Minibinder design against a Parabacteroides helix-turn-helix transcriptional regulator

The target was a helix-turn-helix transcriptional regulator from Parabacteroides, possibly a single domain of it.

Target sequence: MALNDLEVSQMMGNASPMYLEAKVTECLSLFMRETEGKEPVNAKIVGFSDRDKIYQARDIICSEYLNPPSLHDLALRVGTNECTLKAGFKEAFRTTVFNYLFDYRMNIAIHYLLDTNKSIGEVAGLVGYEHQAHFCTAFKRKFNVTPSEYRLKA

Starting binder sequence: SYAEFMEETERRVARGRRLVEEAARDATLDEARELVRVLEEVIEKVFDRIMAVIEADDDDDDAQEFLFKAKSALLRLYALRRDAQRIVDEREAQ

All structures and binding outcomes described here were computed, and none was measured.

Trial 1 made M6I in binder helix 1, where the methionine had no steady contact with the target. The mutation was predicted to be harmful. The variant could not be placed reliably on the target, and the contacts did not explain why.

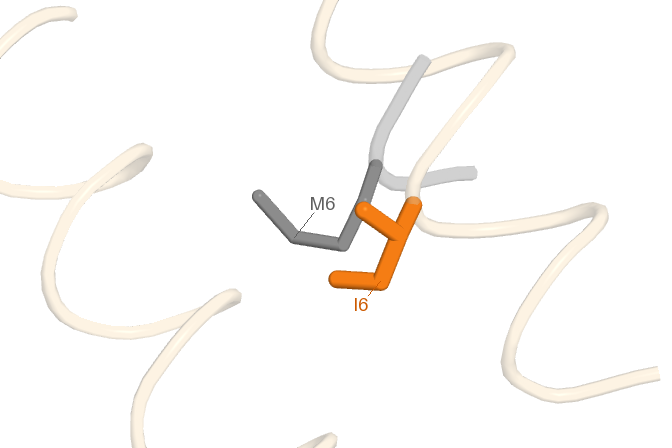
M6I, with no target residue near enough to draw; close-ups show old side chains in gray, new ones in orange and target residues in blue. Only one of the repeated predictions is pictured each time, with dashes for its possible hydrogen bonds; some don't hold up in repeat predictions, and the text doesn't count them.

Trial 2 made E44G+M51P+E55D in binder helix 2. E44 had hydrogen-bonded to target H134, M51 had rested against target F102, A138 and R141, and E55 had formed a salt bridge with R141. Predicted affinity was lower, and the binding mode became uncertain. Glycine and proline both tend to destabilize helices, which may have disturbed this contact surface.

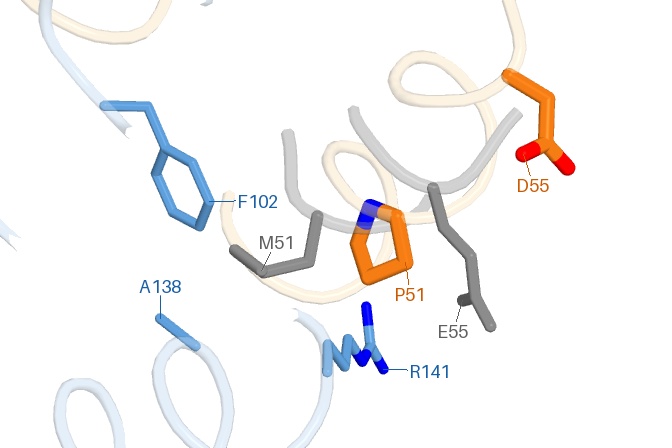
M51P and E55D on the parent's pose, near target F102, A138 and R141.

Trial 3 made I43T in binder helix 2, at a residue that had only grazed target H131 and H134. This was predicted to be deleterious, and no dependable complex emerged. With so little direct contact at stake, the smaller, more polar threonine may instead have weakened the binder's own packing.

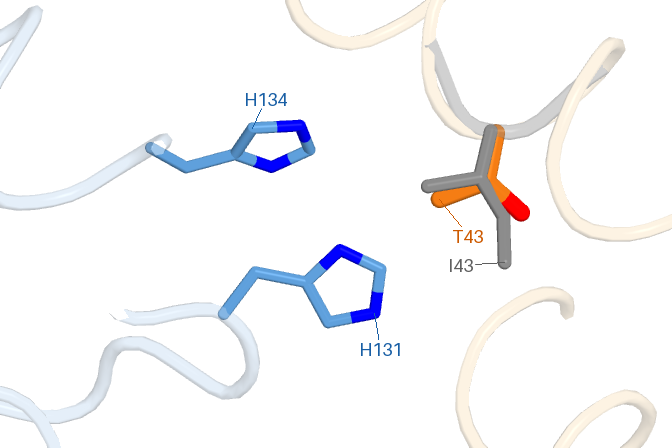
I43T on the parent's pose, beside target H131 and H134.

Trial 4 made D60S+Q64D. Binder D60, in the loop before helix 3, had no lasting target contact, while Q64, in that helix, had hydrogen-bonded to target T96. The pair was predicted to be helpful and became the parent sequence, the basis for further mutations. D64 stayed against T96 and hydrogen-bonded to the backbone of target V97 and F98. S60 brushed target K90, whose salt bridge moved from binder D59 to D61. A short carboxylate suits the exposed backbone NH groups at the start of a helix, so D64 was the likelier contributor, although it was not tested alone.

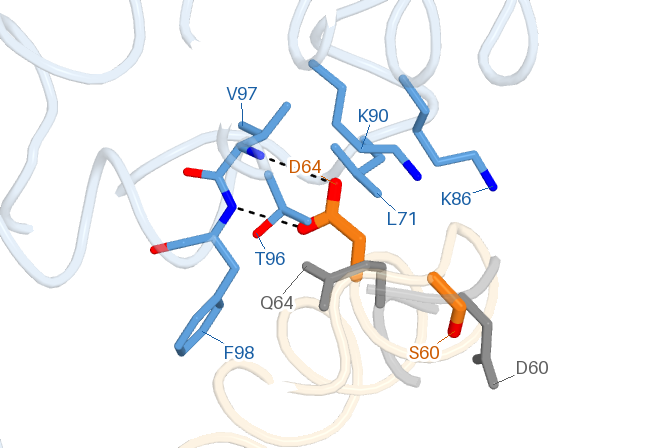
Q64D and D60S with target K90, T96, V97 and F98.

Trial 5 made E44S+E55W+F68M. Binder E44 and E55 had made polar contacts with target H134 and R141, respectively, and F68, in helix 3, had sat against target L71, V97 and F98. Predicted affinity was much lower, with no trustworthy pose. Serine may have been too short to reach H134, and tryptophan could not form a salt bridge, but this trial could not separate the mutations.

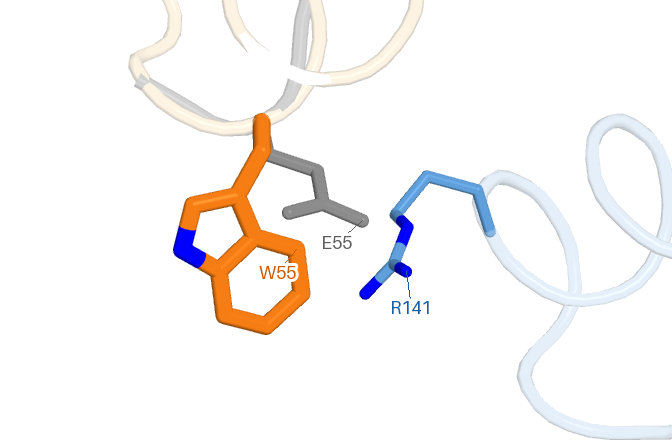
E55W on the parent's pose, next to target R141.

Trial 6 made F68Y+R81M in binder helix 3. F68 had occupied the hydrophobic patch of target L71, V97 and F98, and R81 had scarcely reached target H131. The combination was predicted to be very harmful, leaving the binder's position unresolved. The patch may have had little room for an added hydroxyl, though R81M could also have been responsible.

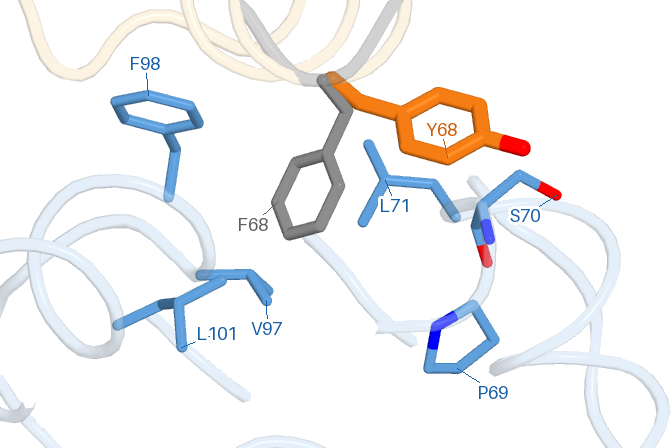
F68Y on the parent's pose, among target L71, V97, F98 and L101.

Trial 7 made D64L+F68M. Binder D64 had hydrogen-bonded to the backbone of target V97 and F98, and F68 had packed against those residues and L71. The pair was predicted to be strongly deleterious, and the model found no convincing complex. A leucine side chain cannot accept hydrogen bonds, so it may have left that backbone without a partner.

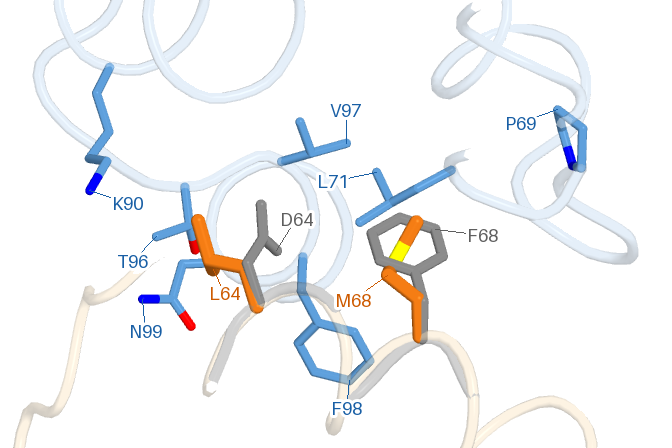
D64L and F68M on the parent's pose, with target L71, T96, V97 and F98.

Trial 8 made E55K+E65D+L67D. Binder E55 had paired with target R141, E65 had lain near the like charge of target E82, and L67 had leaned on target F98. Predicted affinity was far lower, and the docking was uncertain. Either a lysine facing an arginine or a carboxylate against an aromatic ring could have accounted for the loss.

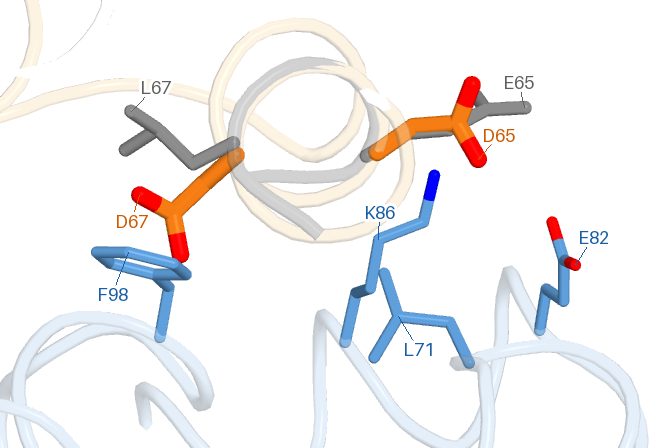
E65D and L67D on the parent's pose, near target E82, K86 and F98.

Trial 9 made F47I+K71R. Binder F47, in helix 2, had covered target H134 and T137, while K71, in helix 3, had touched target F98 close to the positive R105. These mutations were predicted to be highly harmful and gave no reliable binding mode. Isoleucine gave up a broad aromatic face and arginine kept the likely repulsion, so either may have contributed.

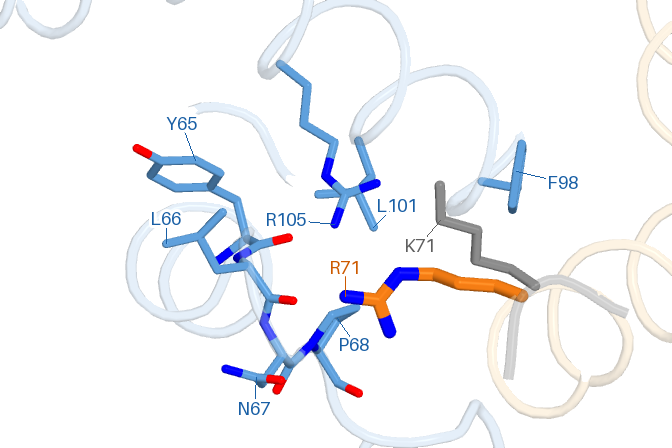
K71R on the parent's pose, with target F98, L101 and R105.

Trial 10 made F68I alone, replacing the binder ring that had lain against target L71, V97 and F98. Predicted affinity was much lower, and the complex was poorly defined. Hydrophobicity alone seemed insufficient here: the short, beta-branched isoleucine may have fitted the patch badly or strained the binder helix.

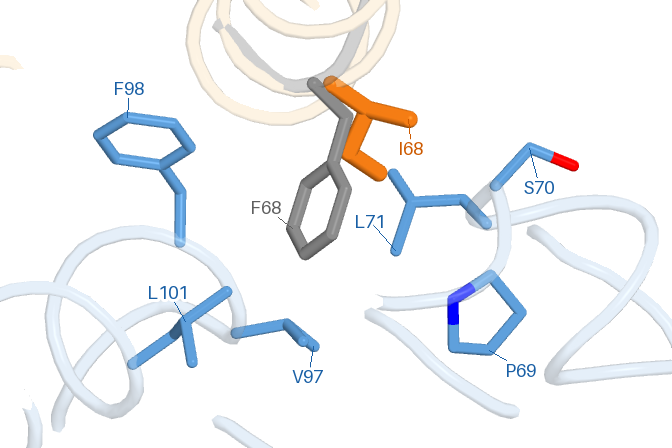
F68I on the parent's pose, facing target L71, V97, F98 and L101.

Trial 11 made E44Q+D64N, turning two binder acids into amides. E44 had hydrogen-bonded to target H134, and D64 to the backbone of target V97 and F98. The changes were predicted to be severely deleterious, and the binder could not be positioned with confidence. Since side-chain size hardly changed, the charge probably mattered at one or both sites.

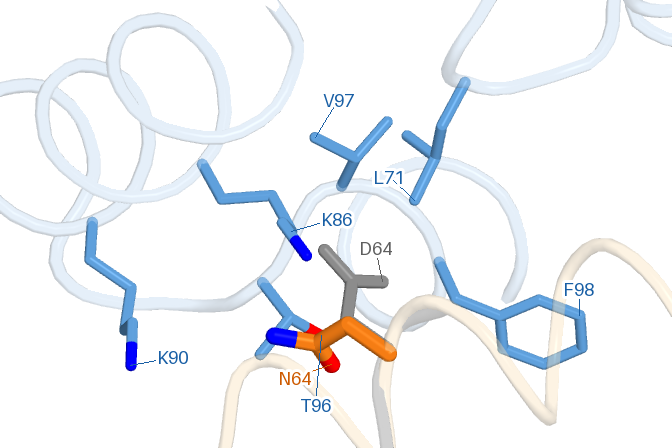
D64N on the parent's pose, by target T96, V97 and F98.

Trial 12 made F68M by itself, at the binder position facing target L71, V97 and F98. It was predicted to be highly beneficial and joined the parent sequence. M68 kept those contacts and also reached target L101, and elsewhere binder E40 gained a hydrogen bond to target H131. A flexible, unbranched side chain probably followed the patch better than a ring or isoleucine did. The result also pointed to the accompanying mutations as the trouble in trials 5 and 7, namely E44S+E55W and D64L.

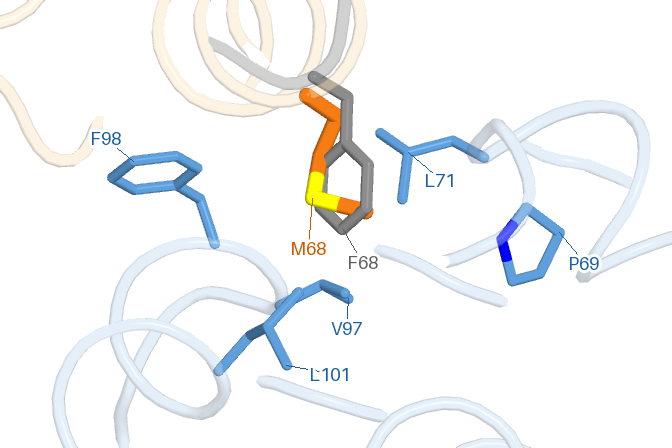
F68M with target L71, V97, F98 and L101.

Trial 13 made E44Q+L75W. Binder E44 had hydrogen-bonded to target H134, and L75, in helix 3, had lightly touched target loop residues L66, N67, P68 and G128. The pair was predicted to be very harmful, with no credible pose. Tryptophan may have crowded the loops. E44Q had also been present in trial 11, which made it suspect without isolating it.

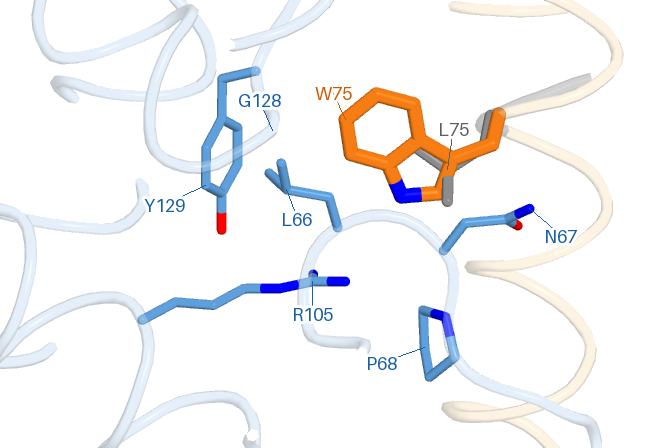
L75W on the parent's pose, near target L66, N67, P68 and G128.

Trial 14 made M6I+I43L+K71D. Binder M6 had lacked steady target contact, I43 had skimmed target H131 and H134, and K71 had sat near the like charge of target R105. Predicted affinity was much higher, and all three mutations entered the parent sequence. D71 formed a salt bridge with R105 and packed against target F98, while I6 and L43 made no new contacts. Nearby, binder F47 reached target Y129 and L75 settled against target G128. Turning repulsion into attraction was the most plausible cause, especially as M6I alone had been predicted to be harmful, but K71D was not isolated.

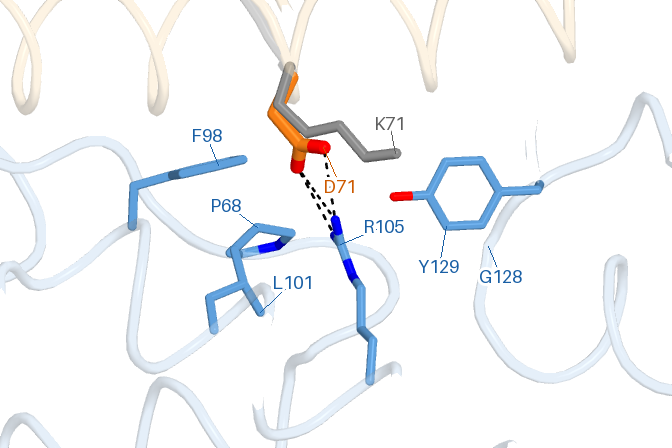
K71D with target F98, L101 and R105.

Trial 15 made F47Y+E55D+Y78F. Binder F47 had contacted target Y129, H134 and T137, and E55 by then only grazed target R141. Binder Y78, in helix 3, had lain along target Y129, E130 and H131 and hydrogen-bonded to H134. The set was predicted to be deleterious. Y47 hydrogen-bonded to the H134 backbone but lost Y129 and T137, and F78 lost both Y129 and its hydrogen bond. D55 made a salt bridge with R141, which apparently did not offset the poorer aromatic fit.

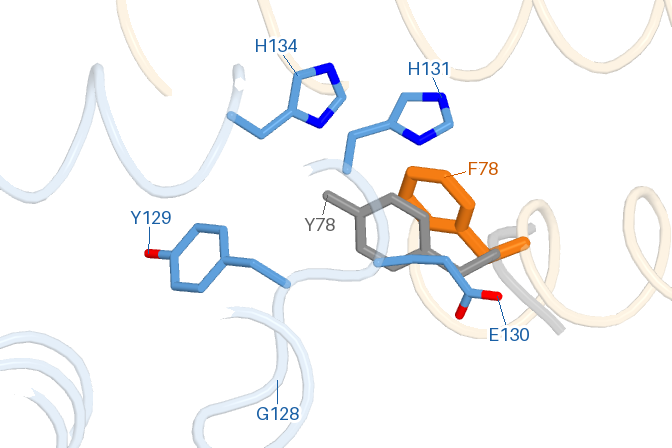
Y78F with target Y129, E130, H131 and H134.

Trial 16 made E65L+R81W in binder helix 3. E65 had been close to the negative target E82, and R81 had made marginal contact with target H131. Predicted affinity was far lower, and no well-defined complex remained. The contacts did not explain this, since the variant removed an apparent repulsion.

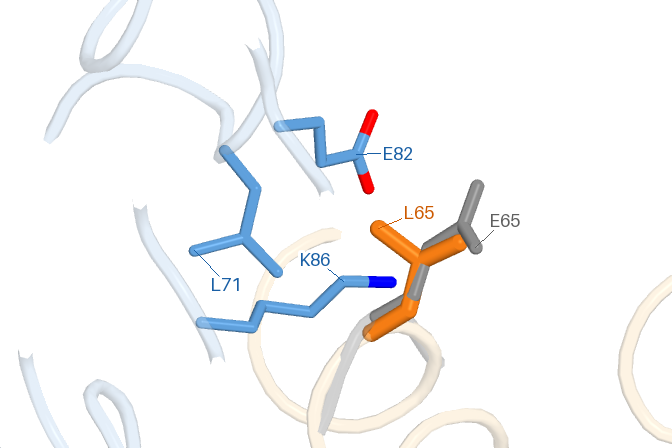
E65L on the parent's pose, near target L71, E82 and K86.

Trial 17 made E40D in binder helix 2, shortening a side chain that had hydrogen-bonded to target H131. The mutation was predicted to be about neutral, and the parent sequence stayed unchanged. D40 only just reached H131, suggesting that the hydrogen bond contributed little.

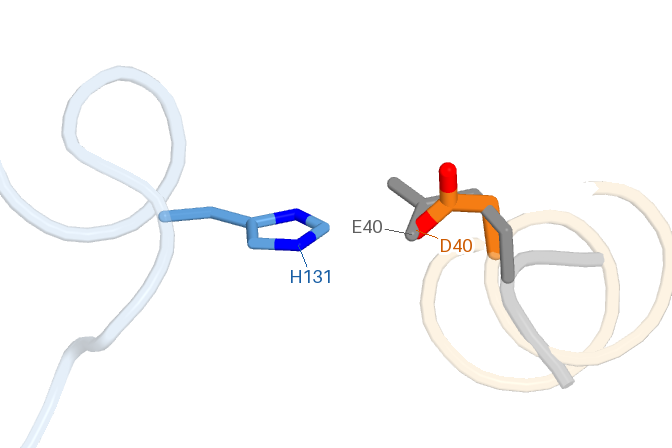
E40D beside target H131.

Trial 18 made D26S+I54L+M68E. Binder loop residue D26 had no steady target contact. I54, in helix 2, had packed against target F98, F102 and R141, and M68 against target L71, V97, F98 and L101. Together the mutations were predicted to be harmful. S26 stayed out of contact, and L54 lost F98. E68 hydrogen-bonded to the L71 backbone but lost V97 and L101. Reduced hydrophobic coverage probably outweighed the new polar contact.

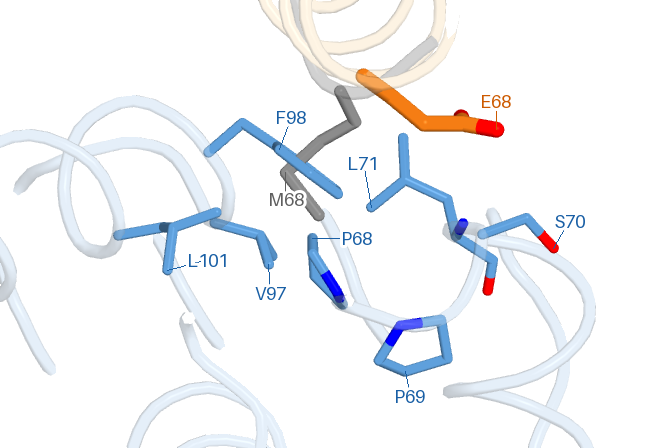
M68E with target S70, L71, V97, F98 and L101.

The best design was that of trial 14, carrying M6I+I43L+D60S+Q64D+F68M+K71D. Its predicted affinity was much higher than that of the starting binder, and its interface was modelled with confidence.

Final binder sequence: SYAEFIEETERRVARGRRLVEEAARDATLDEARELVRVLEEVLEKVFDRIMAVIEADDDSDDADEFLMKADSALLRLYALRRDAQRIVDEREAQ

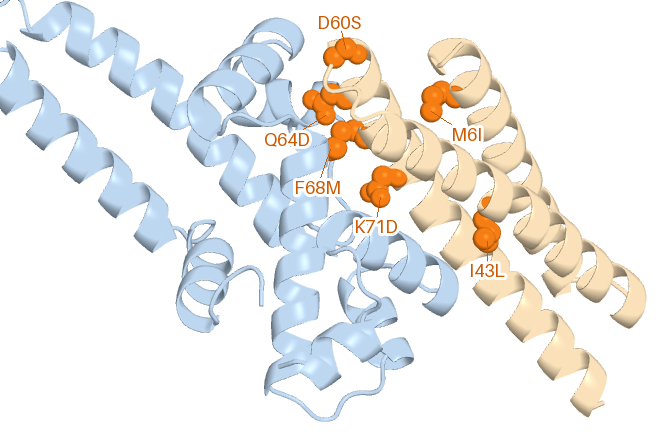
The final complex, with the target in pale blue, the binder in pale orange and side chains differing from the start as orange spheres.

The predictions favored a binder that covered the target's hydrophobic surface through helices 2 and 3. The clearest preference was for flexible methionine at binder position 68, against target L71, V97, F98 and L101, with binder I54 and L67 also covering F98. Around this patch they favored acids: binder D64 at the backbone of target V97 and F98, and binder D71 opposite target R105. Near target H134, the best design kept binder E44 and the aromatic F47 and Y78, with M51 against target T137, A138 and R141.

The predictions argued against isoleucine at binder position 68 and threonine at 43. Less certainly, because these came in combination, they disfavored removing the acid at 44 or 64, a positive charge at 71, acids at 67 or 68, proline in helix 2, and tryptophan at 55, 75 or 81.